Side-chain chemistry of a minibinder against a DUF86 protein

A polar protein surface is a difficult partner, because its charged groups and exposed backbone are already well served by water, and a binder must replace the hydrogen bonds it displaces. The site considered here, a patch of helices and loops on the DUF86 domain-containing protein of Pseudanabaena sp. ABRG5-3, poses this problem.

The target sequence is: MLTWKQMLQRQEQAQRFLVIGEVEVAFWYLWGILEAAMRRQAMQVTITIERFPANSLINHLYSQGELSIEHFDQVRVIQTIRDRLIHGYQLPNLEEPTKHLQVLINELIAMWKI

The starting design, a 71-residue minibinder, is: MGAIVRRVVAAYRQVLPNYVASRSPEETVRRRQRNFTQNTLRDEEGITPADVERIVDILFSIYLAELERRA

Modelled complex:
Amino acid sequence: MLTWKQMLQRQEQAQRFLVIGEVEVAFWYLWGILEAAMRRQAMQVTITIERFPANSLINHLYSQGELSIEHFDQVRVIQTIRDRLIHGYQLPNLEEPTKHLQVLINELIAMWKI
Amino acid sequence: MGAIVRRVVAAYRQVLPNYVASRSPEETVRRRQRNFTQNTLRDEEGITPADVERIVDILFSIYLAELERRA
């Protein structure tokens, strides 16, 4: 499981991918960081998998108050984009959502990193 | 407003063990409680920021009481 420091280091790599125009690679790096941050926070607040329905980490964090309404809605948008990429759709403006994902990750890490 | 408060408190008691176990600083606990309250009341109209803060004060009192009980 990634540490907060390792997540910040990987954000630097994702930024390097963006600079060279590898937007989809950057997106996948950032999605991995988002999932790692959510999983680490869930472990930190003693949320167990048995206490949650078969729903995602996202719903559990939201129900606990770890995600605000605004952050929850943002994560769901990113999840929809991820699902479209998995199904082979070409997304003509992936750069903008990828930049939004960076901002979202920074806000969550700042909020969760004690 | 009474019914709304009772609903939020009842829901909060379901997550209270996680709050106590996390041993978070007061400001972190209050932030989580504020999010929890707003999330629980997402579809309610007429809820002011002052209403949310009053509910958070109640949730924080419940949290402190549970910490004392386990001491």

All structures and effects on binding described here are computed estimates, and none has been tested by experiment.

On the binder's first helix, Val15, Asn18 and Tyr19 gather around target Gln64. On the second, Arg31 meets target Met111, Arg32 pairs with target Glu66, and Asn35 and Asn39 hydrogen-bond to the target backbone between Tyr62 and Ile69. Arg42, in the following loop, reaches target Asp73. Each mutant is made from the working design, the best so far, and compared with it.

1. With asparagine in place of Arg31 and tyrosine in place of Asn35, the predicted verdict on binding is much worsened. Arg31 originally hydrogen-bonds to the backbone of target Met111, and Asn35 to that of target Gly65, but the mutant cannot be placed reliably. Asparagine may be too short or tyrosine too bulky, and their effects cannot be separated here.

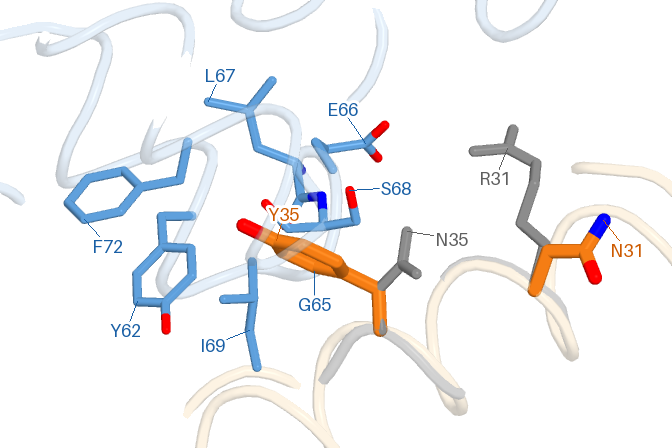
Tyrosine in place of Asn35 and asparagine in place of Arg31, laid onto the earlier pose near target Tyr62, Gly65 and Ser68, with old side chains gray, new ones orange and target residues blue. Dashes in these pictures mark polar contacts in a single prediction; only those that persist from model to model count as bonds in the text.

2. Tyrosine in place of Arg42 sends predicted binding downward. From its loop, the arginine hydrogen-bonds to target Tyr62, rests against Ile69 and forms a salt bridge with Asp73, whereas the mutant has no dependable binding geometry. Tyrosine offers bulk and a hydroxyl but no positive charge, which may be what it lacks.

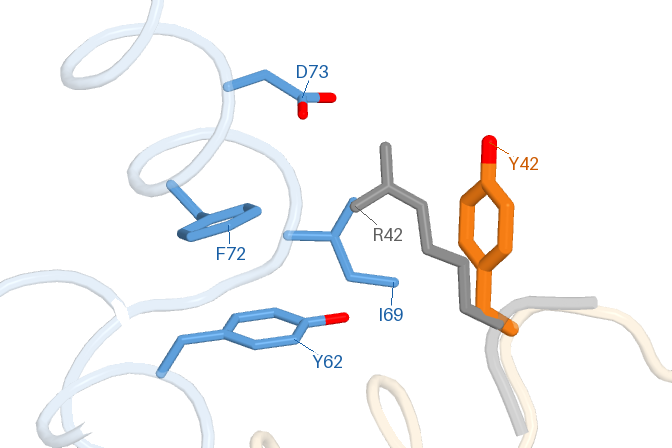
Tyrosine in place of Arg42, with target Tyr62, Ile69, Phe72 and Asp73.

3. With threonine in place of Asn18 and methionine in place of Arg42, the binder is expected to bind far worse. The hydrogen bond from Asn18 to target Gln64 and the polar contacts of Arg42 are both at stake, and no convincing complex emerges. Methionine cannot form a salt bridge, though the shorter reach of threonine may also contribute.

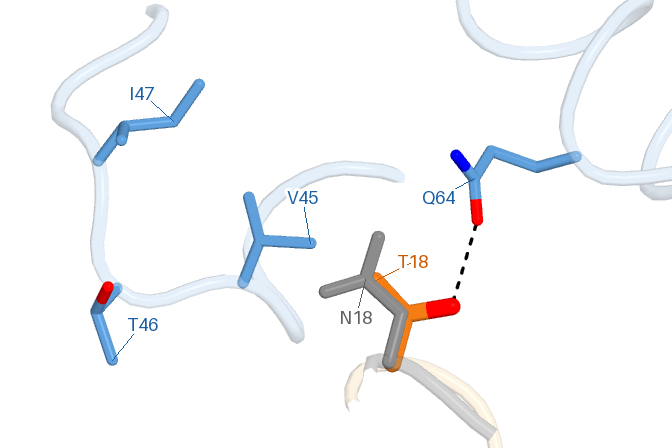
Threonine in place of Asn18, with target Val45, Thr46, Ile47 and Gln64.

4. For methionine in place of Arg32, the computed verdict is sharply worsened binding. This second-helix arginine lies against target Glu66 and pairs with its carboxylate, and without it the binder's position is uncertain. Since methionine is also long and flexible, charge seems to be the missing property.

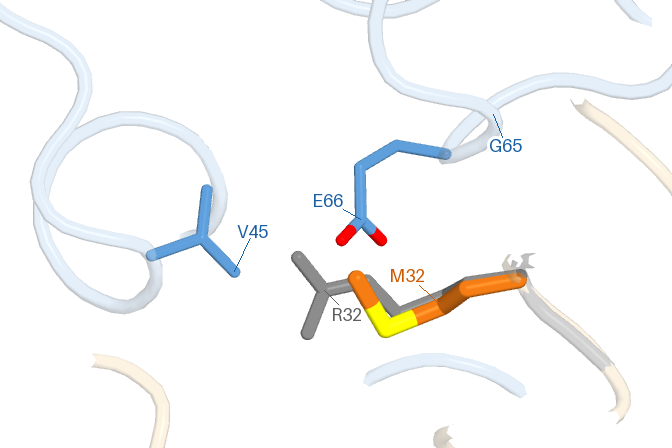
Methionine in place of Arg32, laid onto the earlier pose with target Val45, Gly65 and Glu66.

5. Asparagine in place of Arg32 takes predicted binding steeply downward. Again the partner of target Glu66 is removed, and again no trustworthy arrangement is found. A short, neutral amide apparently cannot stand in for a long cation, despite its capacity for hydrogen bonding.

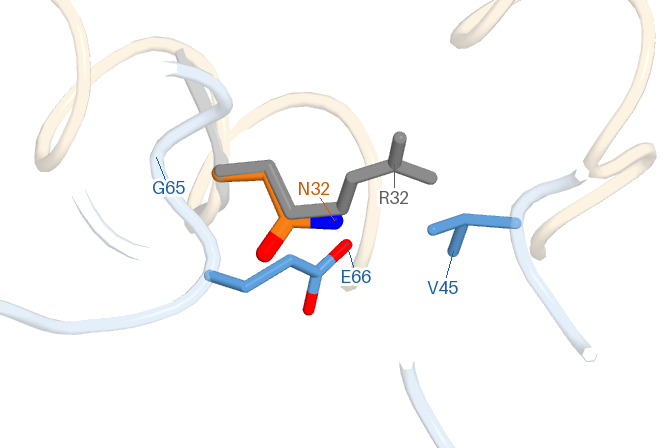
Asparagine in place of Arg32, laid onto the earlier pose with target Val45, Gly65 and Glu66.

6. With isoleucine in place of Arg31, the modelled binder plausibly binds the target worse. Arginine both lies against target Met111 and hydrogen-bonds to its backbone, while the mutant's contacts cannot be assigned with confidence. Isoleucine is shorter and has no side-chain donor, so hydrophobic contact alone is probably insufficient.

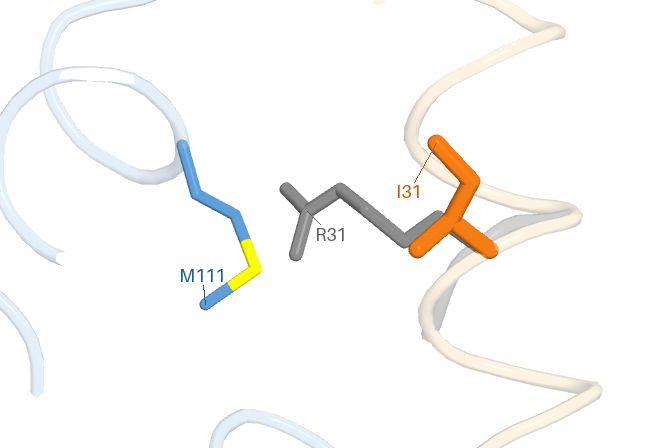
Isoleucine in place of Arg31, with target Met111.

7. Glutamate in place of Arg42 leaves predicted binding greatly worsened. The mutation puts a negative charge where the partner of target Asp73 stood, and the binder finds no well-defined position. Repulsion may compound the loss of the salt bridge, which would fit the smaller penalty for neutral tyrosine.

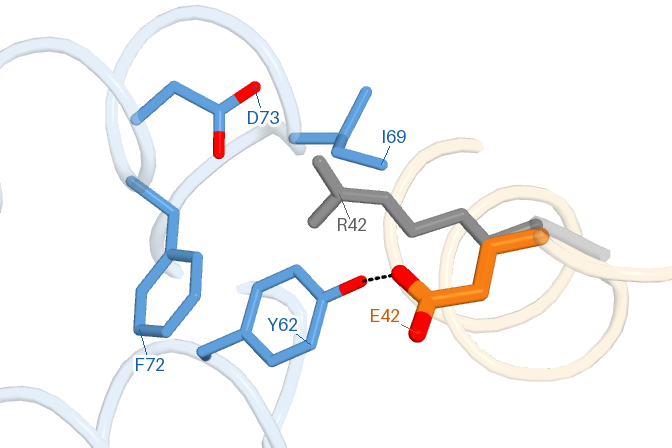
Glutamate in place of Arg42, with target Tyr62, Ile69, Phe72 and Asp73.

8. Methionine in place of Ser22 moves predicted binding in no clear direction. On the first helix, serine only grazes target Gln44, Val45 and Thr46, whereas methionine settles against Gln44 and Val45. The added contact may be offset by the cost of ordering a flexible side chain, and the mutation is not kept.

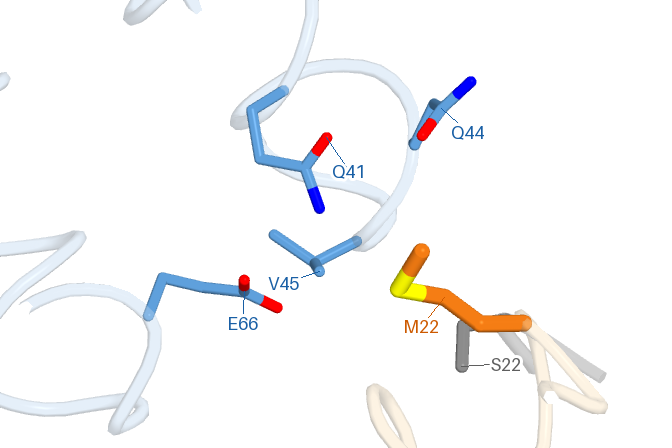
Methionine in place of Ser22, with target Gln41, Gln44, Val45 and Glu66.

9. With isoleucine in place of Ala21, the binder is expected to bind about the same. Alanine brushes target Thr46, and isoleucine makes no lasting contact, but its neighbours on the first helix change partners. Asn18 trades its hydrogen bond to target Gln64 for bonds to the backbone of target Ile47 and Thr48, and Tyr19 replaces Val15 in packing against Gln64. These exchanges seem to cancel, and alanine stays.

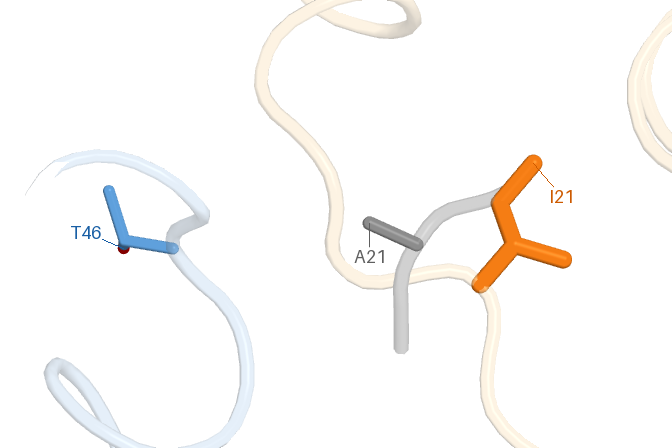
Isoleucine in place of Ala21, with target Thr46.

10. For aspartate in place of Asn18 and glutamine in place of Asn35, the modelled verdict is severely worsened binding. The asparagines hydrogen-bond to target Gln64 and the Gly65 backbone, respectively, while the mutant yields no reliable complex. Both mutations look conservative, yet a lost donor or an extra methylene could each upset a closely fitted hydrogen bond. The starting sequence remains the working design.

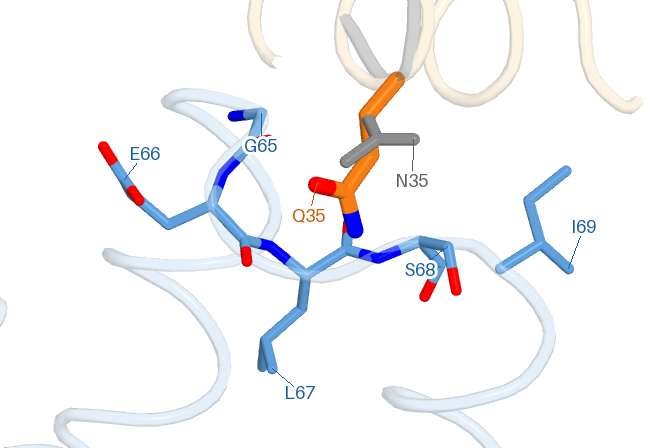
Glutamine in place of Asn35, laid onto the earlier pose with target Gly65 through Ile69.

11. Serine in place of Gly2 moves predicted binding upward. Neither residue, at the start of the first helix, keeps any contact with the target, so the interface does not explain the gain. Serine may steady the helix by restricting a flexible backbone. This mutant becomes the working design.

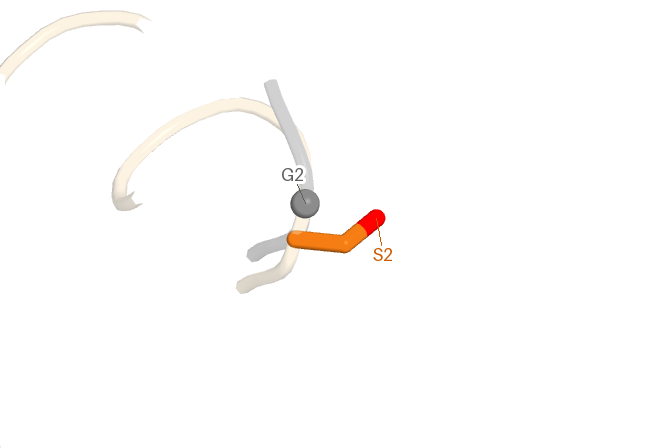
Serine in place of Gly2, with no target residue close enough to be drawn.

12. With aspartate in place of Arg32, the binder is predicted to bind far worse. In the working design, arginine lies against target Val45 as well as pairing with Glu66, whereas the mutant cannot be positioned with any assurance. Aspartate might repel the glutamate, but neutral methionine and asparagine also cost a great deal, so loss of the long cation is the simplest common explanation.

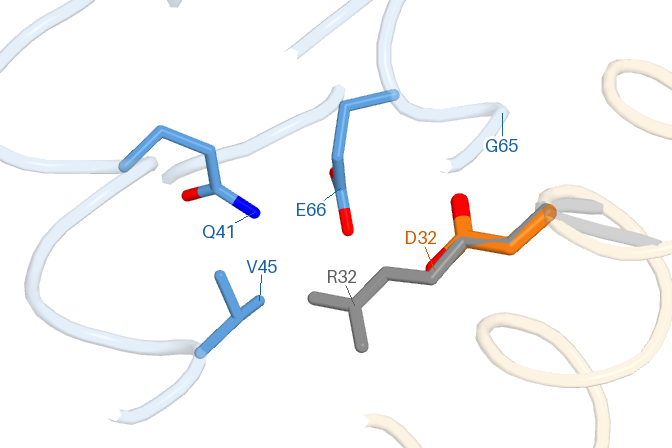
Aspartate in place of Arg32, laid onto the earlier pose with target Gln41, Val45, Gly65 and Glu66.

13. With lysine in place of Pro17 and lysine in place of Ala21, computed binding is improved. Ala21 rests against target Thr46 in the working design, but neither Pro17 nor either lysine engages the target consistently, so the contacts give no reason for the gain. Removing a proline may regularize the first helix, and added positive charge may suit the site's acidic residues. Neither mutation can be credited alone, and both are carried forward.

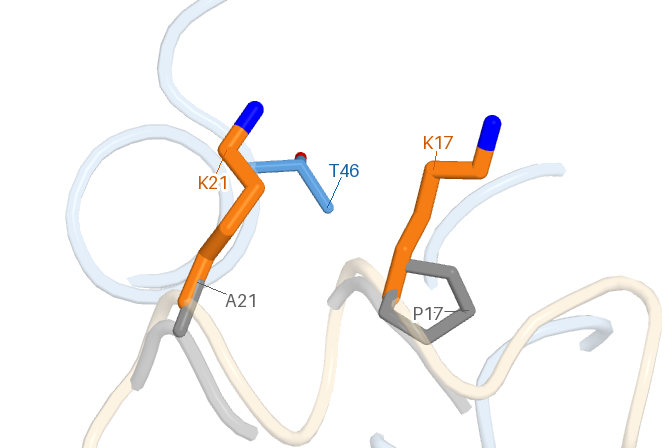
Lysines in place of Ala21 and Pro17, with target Thr46.

14. For asparagine in place of Arg31 and methionine in place of Phe36, the direction of predicted binding is strongly downward. Asn31 loses both the packing and the backbone hydrogen bond at target Met111. On the same helix, Met36 lies against target Gln64, where phenylalanine only skims Ser63 through Gly65. The penalty for isoleucine at position 31 suggests that losing arginine contributes, although replacing Phe36 may carry its own cost.

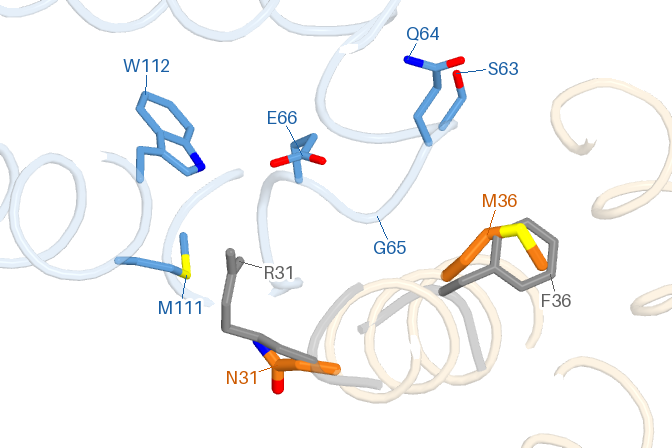
Methionine in place of Phe36 and asparagine in place of Arg31, with target Ser63 through Glu66, Met111 and Trp112.

15. With aspartate in place of Pro25, the modelled binder plausibly binds the target worse. Neither residue at this loop position holds on to the target. Elsewhere, Lys21 gains contact with target Thr46, but Arg31 loses its hydrogen bond to the backbone of target Met111. The rigid proline may help to position the second helix, and it is retained.

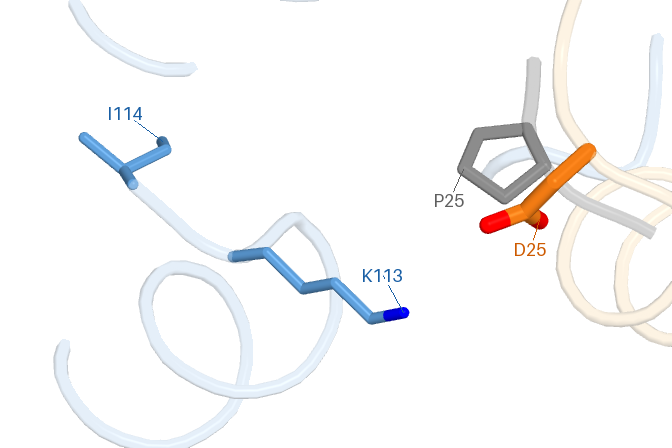
Aspartate in place of Pro25, with target Lys113 and Ile114.

16. For glutamate in place of Ile58, the predicted verdict is improved binding. This third-helix position makes no persistent target contact before or after. Lys21 comes to rest against target Thr46, but it also does so in the preceding mutant, so that contact is an uncertain explanation. Glutamate may instead act through the binder's own fold or surface charge. The mutation joins the working design.

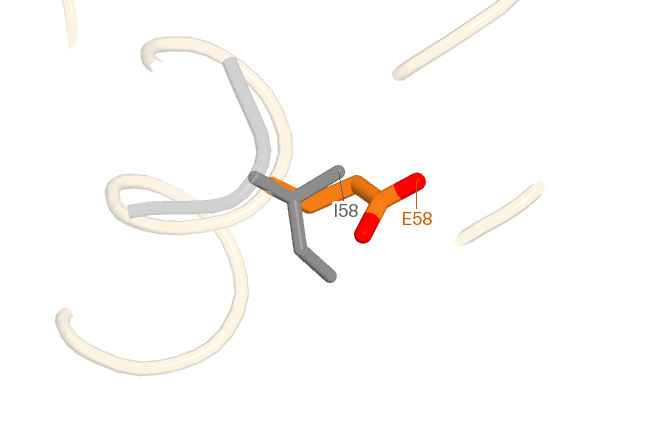
Glutamate in place of Ile58, with no target residue close enough to be drawn.

The best design overall carries Ser2, Lys17, Lys21 and Glu58. It is predicted to bind far better than the starting design, through a confidently modelled interface.

Its sequence is: MSAIVRRVVAAYRQVLKNYVKSRSPEETVRRRQRNFTQNTLRDEEGITPADVERIVDELFSIYLAELERRA

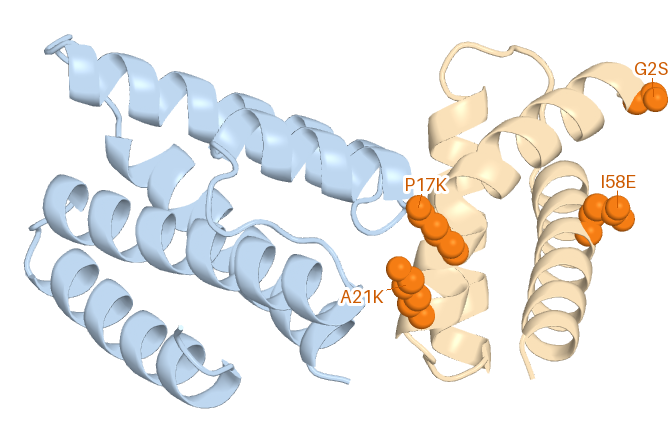
The whole final complex, with the target pale blue, the binder pale orange and the side chains that differ from the start as orange spheres.

Against this target, the predictions favor long, positively charged hydrogen-bond donors at binder positions 31, 32 and 42. Arg31 serves the backbone of target Met111, Arg32 pairs with target Glu66, and Arg42 engages target Asp73, Tyr62 and Ile69. Every replacement tried at these positions, neutral or acidic, lowers predicted binding.

The modelled interface also relies on compact amides, with Asn18 at target Gln64 and Asn35 and Asn39 along the target backbone from Tyr62 to Ile69. Val15 adds nonpolar packing against target Gln64, and Tyr19 a hydrogen bond to its backbone. The evidence here is weaker, since Asn18 and Asn35 change only in double mutants and the others are never varied. Lys21 and Ser22 touch target Thr46 and Val45, respectively, where larger hydrophobic side chains bring no predicted benefit.

The predictions therefore favor preserving the polar contacts and the loop residue Pro25, and avoiding acidic side chains opposite target Glu66 and Asp73. The computed gains come from positions at the edge of the interface or away from it, possibly by steadying the helices that present the binding residues.